# Mutating a minibinder against an HTH HARE-type domain-containing protein

The target is a bacterial HTH HARE-type domain-containing protein.

Target sequence: MKPNELFLLYEKEVAEFKLELIRKLSGDADLPGKIRVKRTSNFSMMEVVLKAAGKPLHVTEIIAAVEKEFGVTLDRDSLSSAITKQVRKGKRFVRVAPNTFGLKQT

Starting binder sequence: SDEEKLRSLDARVKKMSAEDIIYTFIRLKKAGEEAMARIDATGGSPAQLSELSLIVRQMKVTRIVFANKQ

Structure prediction before any mutation:
């Protein structure tokens, strides 16, 4: 197989997986239209990108990674406030520096 | 062998949560990017093309399992 053909197959798989992500996030599998991202999915998306990074990330890096991987644009102020509440409750995330969060161990 | 690696991945991914399947795909995507960069840099040896081919097949296995999840 030529390199160009193999690169195209790679890009096809990336696109196909993103479509599956959108289907699972939206809850609307049938019609083009309004796509709503469930609020609980924001923390799941953060967990995934932090796990993939293997290290704590600044909130701006988290937003960029979520946009890259999921096609979802998160509001920084809303996200920072929500993460801070999770950290204060001892849930899912830890703060390791200003605006910098990692996964809670275990 | 490649076929054994694909069967092993299928079995593992079927046991994963949706979040872990997504994580697995992101890791494979990154590995594929790195493999493509090496092919671009060198013109693509048969070993390098085989490496990327296996990664693409692993991505497909992971995607199909993810699509059927739930």
């Amino acid at each position: 197989m030529k390199p160009n053909e193999l690169f195209l197959l790679y890009e096809k798989e990336v696109a196909e997986f993103k479509l599956e992500l959108i289907r699972k996030l939206s809850g609307d599998a049938d019609l083009p239209g309004k796509i709503r991202v469930k609020r609980t999915s924001n923390f799941s998306m953060m967990e995934v990108v932090l796990k993939a990074a293997g290290k704590p990330l600044h909130v701006t890096e988290i937003i960029a990674a979520v946009e890259k991987e999921f096609g979802v644009t998160l509001d920084r102020d809303s996200l920072s406030s929500a993460i801070t509440k999770q950290v204060r409750k001892g849930k899912r995330f830890v703060r390791v520096a200003p605006n910098t969060f990692g996964l809670k161990q275990t | 062998s490649d076929e054994e690696k694909l069967r092993s991945l299928d079995a593992r991914v079927k046991k994963m949560s949706a979040e872990d399947i997504i994580y697995t795909f992101i890791r494979l995507k990154k590995a594929g990017e790195e493999a493509m960069a090496r092919i671009d840099a060198t013109g693509g040896s048969p070993a390098q093309l085989s490496e990327l081919s296996l990664i693409v097949r692993q991505m497909k296995v992971t995607r199909i399992v993810f699509a059927n999840k739930q």

Nothing here was measured in a binding experiment: all structures and effects are computed predictions.

## Around the edges of the interface

Problem 1. The starting binder is the first template, the best design so far on which each mutation is made. What happens when its Ser53, in helix 3, changes to Ala?

Solution. The mutation is predicted to be harmless, with no gain either. Serine and alanine both rest against the target's Leu6, so the hydroxyl group seems unnecessary. The template keeps Ser53.

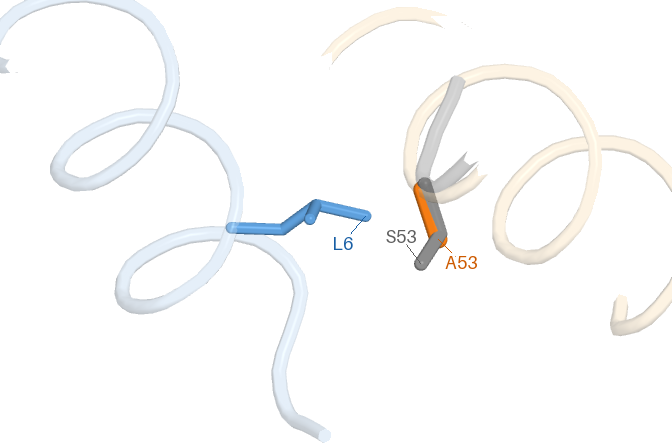
Ser53 to Ala beside target Leu6, with the old side chain in gray, the new one in orange and the target residue in blue. Only one of the repeated predictions is pictured each time, with dashes for its possible hydrogen bonds; the description keeps to bonds found in a majority of the models.

Problem 2. What is the effect of Gly43 to Phe, in the binder loop after helix 2?

Solution. The predicted effect is neutral. Glycine only grazes the target's Pro3, and the much larger phenylalanine finds no lasting partner on the target. Gly43 stays.

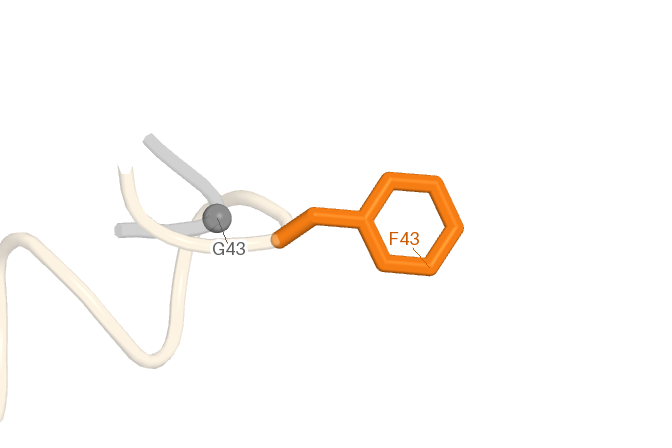
Gly43 to Phe, with no target residue near enough to be drawn.

Problem 3. How does the binder fare with Glu19 to Gln, which removes a charge from helix 2?

Solution. By the model, it is about as likely to bind as before. Glutamate hydrogen bonds to the target's Ser44, whereas glutamine bonds to target Glu47, and both lie against target Val48. One polar contact appears to substitute for another, and the template retains Glu19.

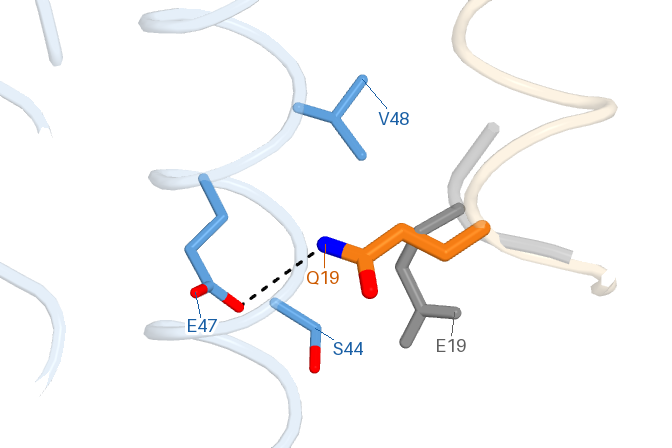
Glu19 to Gln, with target Ser44, Glu47 and Val48.

Problem 4. Does Leu49 to Gly, which deletes a side chain early in helix 3, make a difference?

Solution. Expected binding hardly changes. Leucine sits against the target's Pro3, while glycine gives up that contact and only brushes target Leu6. This peripheral packing seems to contribute little. The mutation is not carried forward.

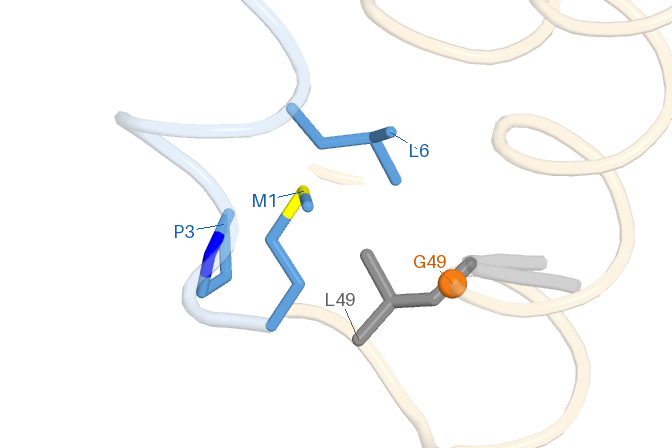
Leu49 to Gly, with target Met1, Pro3 and Leu6.

## Along the target's first helix and beyond

Problem 5. What follows from Lys60 to Ala in helix 3?

Solution. The change is predicted to be harmless. Lysine leans on the target's Glu13, which alanine scarcely reaches. The binder's Arg63 also ceases to sit near the like charge of target Lys12. These effects may be minor or may cancel, and Lys60 remains.

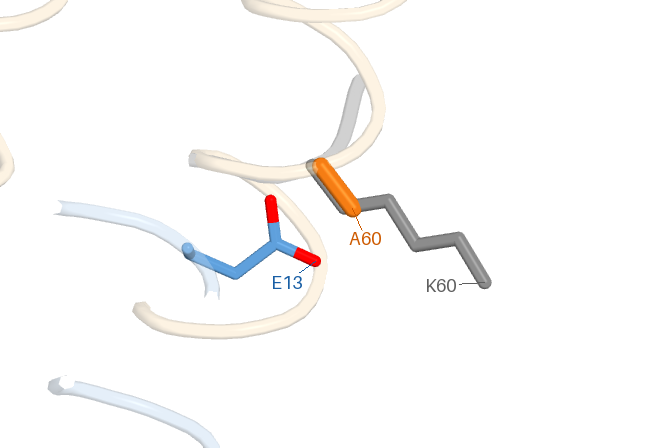
Lys60 to Ala, next to target Glu13.

Problem 6. How does the design respond to Phe25 to Pro in helix 2?

Solution. It is far less likely to bind, by the model. Phenylalanine covers the target's Val14 and Phe17, and with proline the binder can no longer be placed reliably on the target. Proline both removes the aromatic ring and lacks the backbone NH that a helix needs for hydrogen bonding, so lost packing and a distorted helix are both plausible causes. The template keeps Phe25.

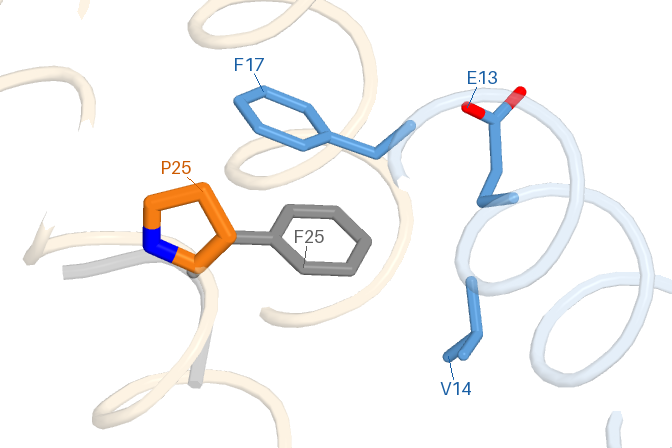
Phe25 to Pro, with target Glu13, Val14 and Phe17.

Problem 7. What does the charge reversal Asp40 to Arg do, late in helix 2?

Solution. The variant is expected to be a much stronger binder. Both side chains lie against the target's Phe7, so the local contact does not explain the difference. At the other end of the helix, the binder's Glu19 gains packing with target Glu47 and a salt bridge to target Arg92. One possibility is that a positive charge better suits the target's glutamate-rich first helix. The Arg40 design becomes the template.

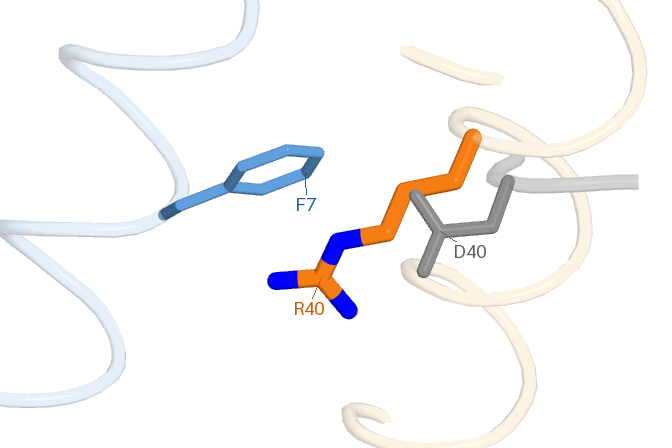
Asp40 to Arg, beside target Phe7.

Problem 8. What comes of adding one carbon to a helix 3 side chain with Val56 to Ile?

Solution. Predicted binding stays about level. Isoleucine keeps valine's contacts with the target's Leu9 and Tyr10 and also reaches target Leu6. That leucine gains contact with binder Leu49 and loses it with binder Ser53, which suggests that packing is merely redistributed. Val56 stays.

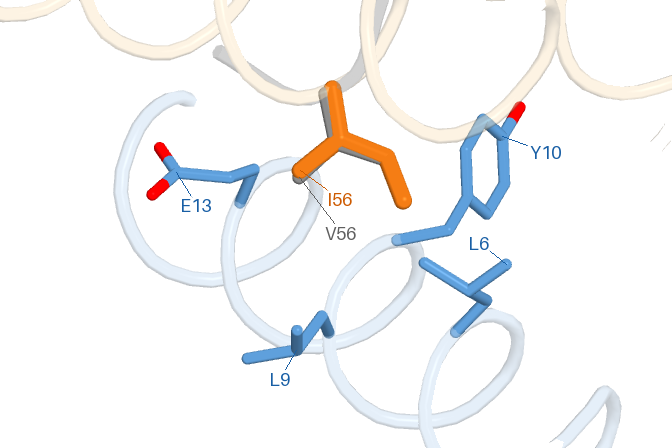
Val56 to Ile, among target Leu6, Leu9, Tyr10 and Glu13.

Problem 9. What if Leu52 to Ser puts a small polar group in helix 3?

Solution. The predicted effect is neutral. Leucine touches the target's Leu6 and Phe7, whereas serine only skims Leu6. Neighbors may compensate: the binder's Met36 and Val56 now meet target Leu6, although binder Ser53 no longer does, and binder Glu33 gains a backbone hydrogen bond with target Tyr10. The template retains Leu52.

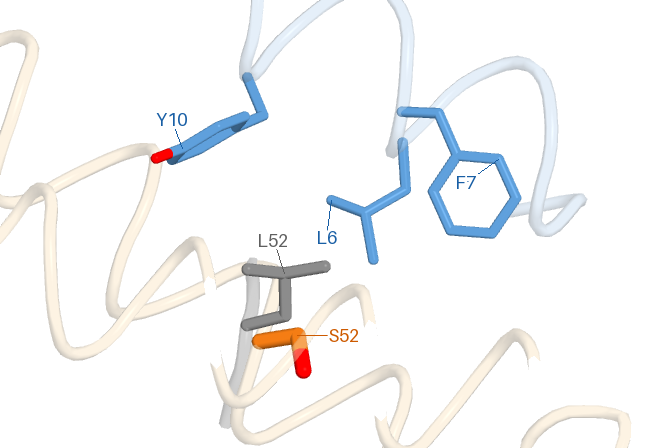
Leu52 to Ser, with target Leu6, Phe7 and Tyr10.

Problem 10. How does Phe66 to Met, near the end of helix 3, compare with the template?

Solution. This mutation is predicted to be very harmful. The ring contacts the target's Phe17, Glu20, Leu21 and Lys24. Methionine holds on to Phe17 and Lys24, including the backbone hydrogen bond to the latter, but loses the other two. The binder's Glu19 also parts from target Glu47 and Arg92. A thin, flexible chain probably cannot fill this site as a broad ring does, so Phe66 is kept.

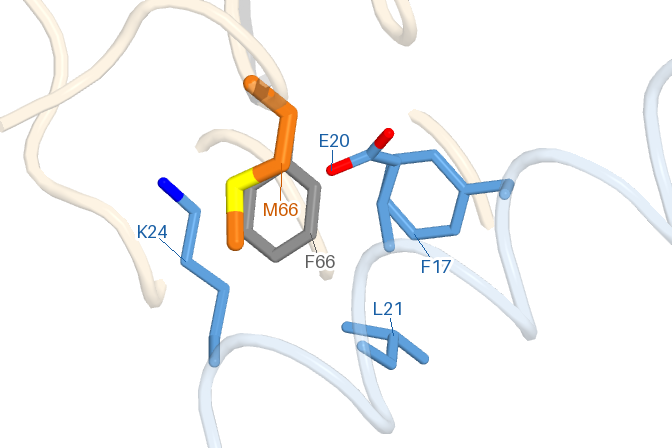
Phe66 to Met, with target Phe17, Glu20, Leu21 and Lys24.

Problem 11. What is the outcome of Ala11 to Lys in the binder's helix 1?

Solution. A weaker binder is expected. Neither residue makes a persistent contact with the target, so the interface offers no explanation. A long, charged side chain might disturb the binder's own fold, but that is conjecture. Ala11 remains.

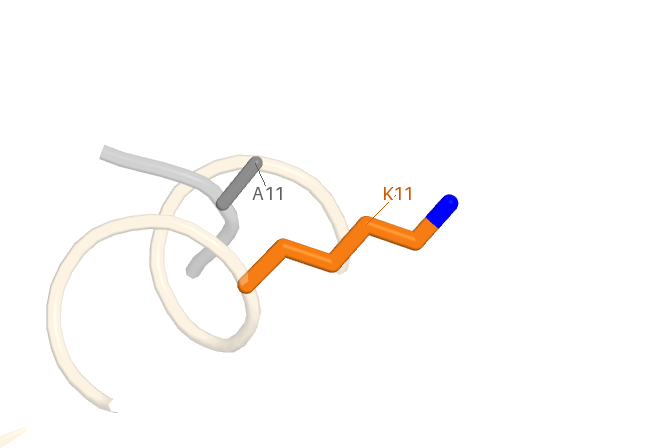
Ala11 to Lys, with no target residue close enough to show.

Problem 12. Does it matter if Lys60 to Arg exchanges one positive side chain for another in helix 3?

Solution. By the model, binding is about equally likely. Arginine rests on the target's Glu13 just as lysine does, and its larger charged group picks up no new partner. The template is unchanged.

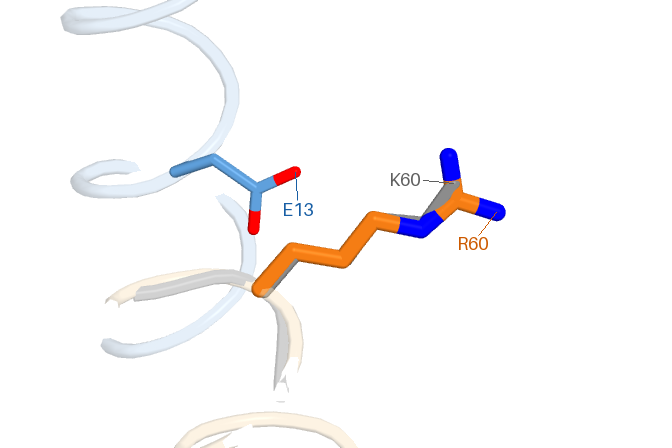
Lys60 to Arg, next to target Glu13.

Problem 13. What happens in helix 2 with Arg40 to Glu?

Solution. The predicted effect is strongly negative. Glutamate still touches the target's Phe7, while the binder's Glu19 loses its packing with target Glu47. Both acidic residues tried at position 40 fare far worse than arginine despite meeting the same target residue. That points toward charge, although arginine's greater length could also matter. Arg40 stays.

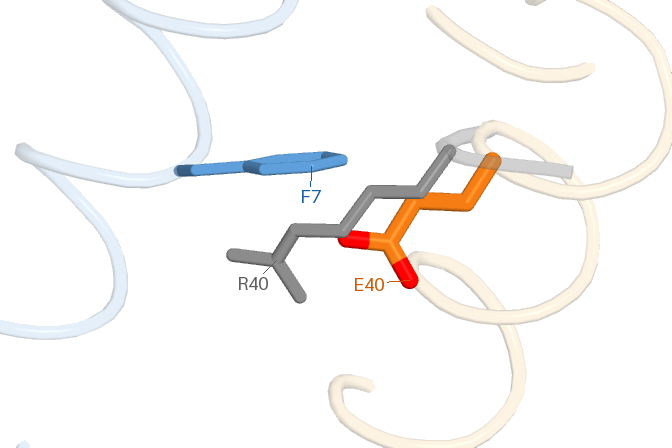
Arg40 to Glu, beside target Phe7.

Problem 14. What does an aromatic ring do in helix 3, introduced by Lys60 to Tyr?

Solution. It is predicted to be harmless but no help. Tyrosine takes over the contact with the target's Glu13. With alanine, arginine and tyrosine each roughly matching lysine in their rounds, neither size nor charge seems important here. The template keeps Lys60.

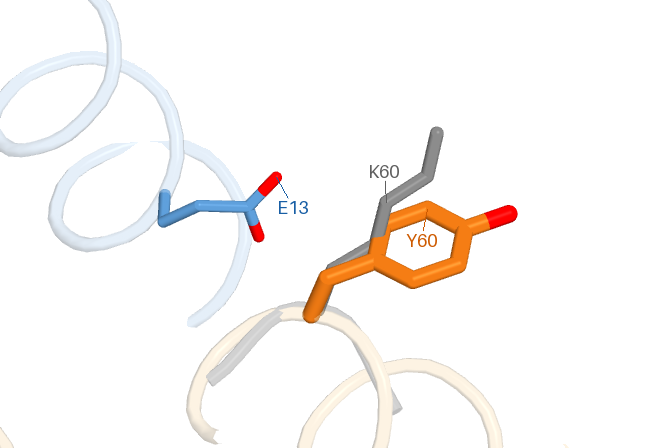
Lys60 to Tyr, next to target Glu13.

## The face of binder helix 2

Problem 15. How does the design fare when Tyr23 to Val shortens a side chain on this face?

Solution. The mutation is predicted to be helpful. Tyrosine lies against the target's Lys51 and Ala52, and valine keeps both while adding target Val48. Along the helix, binder Ile26 reaches target Ala52, binder Arg27 hydrogen bonds to the backbone of target Lys51, and binder Glu33 forms a salt bridge with target Lys68.

The smaller side chain may let the helix settle closer, outweighing the contacts that binder Glu19 loses with target Ser44, Glu47 and Arg92. Val23 joins Arg40 in the template.

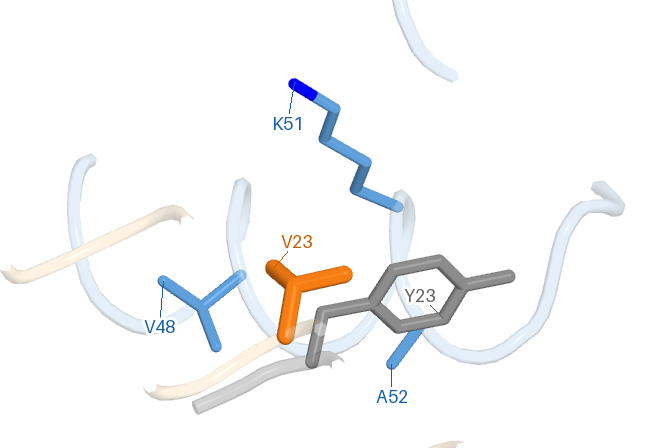
Tyr23 to Val, with target Val48, Lys51 and Ala52.

Problem 16. What results from Lys29 to Gln in the middle of helix 2?

Solution. The design is less likely to bind, by the model. Glutamine preserves the backbone hydrogen bond to the target's Tyr10 and the packing against target Val14, but the salt bridge to target Glu69 disappears. Losing that charge pair is the likely cause. Lys29 is retained.

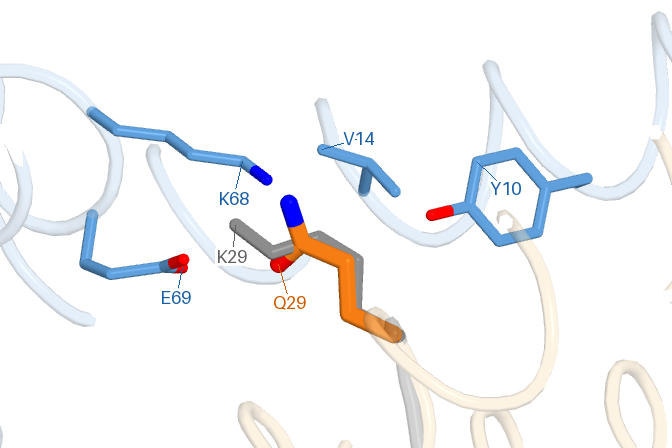
Lys29 to Gln, with target Tyr10, Val14, Lys68 and Glu69.

Problem 17. What is the effect of trimming one carbon late in helix 2 with Ile39 to Val?

Solution. A binder of similar strength is expected. Both residues contact the target's Pro3 and Phe7, so valine appears large enough. Elsewhere, binder Leu49 gains contact with target Leu6, and binder Glu33 loses its salt bridge to target Lys68. Ile39 stays.

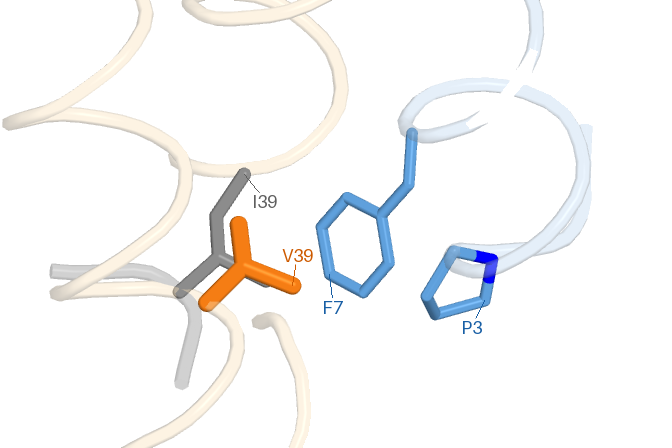
Ile39 to Val, with target Pro3 and Phe7.

Problem 18. How does Glu33 to Tyr, also in helix 2, affect the design?

Solution. The predicted effect is neutral. The salt bridge to the target's Lys68 is lost, and tyrosine makes only glancing contact with target Tyr10. As in the previous round, this bridge seems dispensable, a reminder that charge pairs differ in value. The template keeps Glu33.

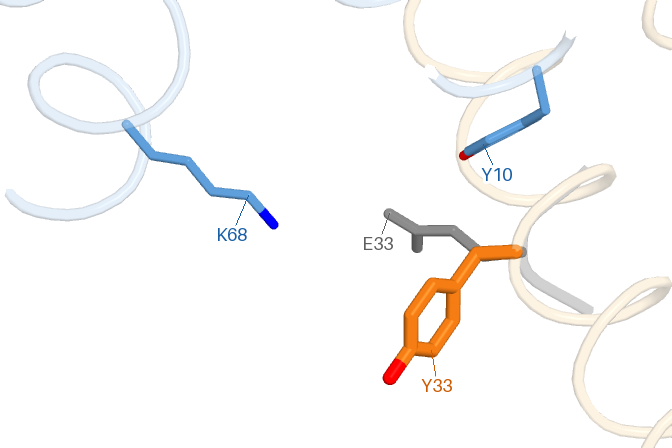
Glu33 to Tyr, with target Tyr10 and Lys68.

## The binder's tail

Problem 19. What does Lys69 to Ser do in the loop after helix 3?

Solution. The mutation is predicted to be harmless. This position hydrogen bonds to the target's Lys24 through its backbone, and serine does the same, which probably explains why the side chain matters little. Lys69 remains.

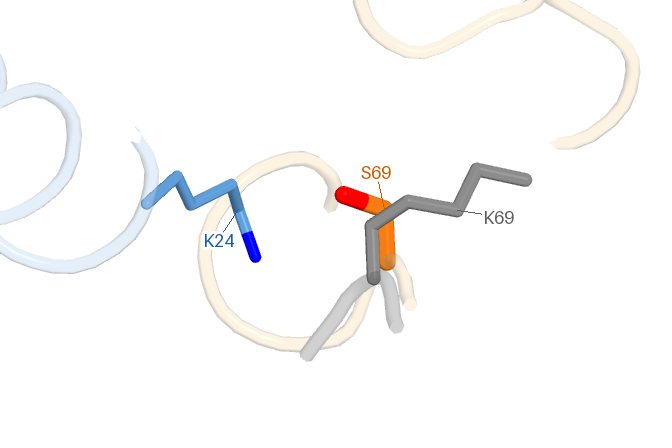
Lys69 to Ser, beside target Lys24.

## The whole interface

The best design carries Tyr23 to Val and Asp40 to Arg. It is expected to be a much stronger binder than the starting sequence, and its interface is modelled with confidence.

Final binder sequence: SDEEKLRSLDARVKKMSAEDIIVTFIRLKKAGEEAMARIRATGGSPAQLSELSLIVRQMKVTRIVFANKQ

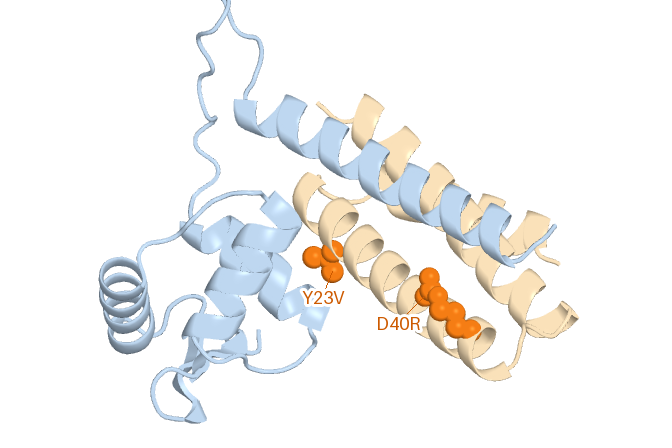
The final complex, with the target in pale blue, the binder in pale orange and the changed side chains, Val23 and Arg40, as orange spheres.

The predictions favor a binder that lays helices 2 and 3 over the hydrophobic side of the target's first helix. Two aromatic residues appear central: binder Phe25 on target Val14 and Phe17, and binder Phe66 among target Phe17, Glu20, Leu21 and Lys24. The binder's Ile22, Ile26, Met36, Met59 and Arg63 also line the interface, but no mutation tests them.

On helix 2, the model prefers compact valine to tyrosine at position 23, facing target Val48, Lys51 and Ala52. It also favors lysine at 29 to pair with target Glu69, and arginine at 40 beside target Phe7. Binder positions 19, 33, 39, 43, 49, 52, 53, 56, 60 and 69 tolerate the single mutations tried, without clear gain.

The predictions argue against an acidic residue at binder position 40, proline at 25, methionine in place of the ring at 66, removal of the positive charge at 29, and lysine at 11, even though that position makes no lasting contact with the target.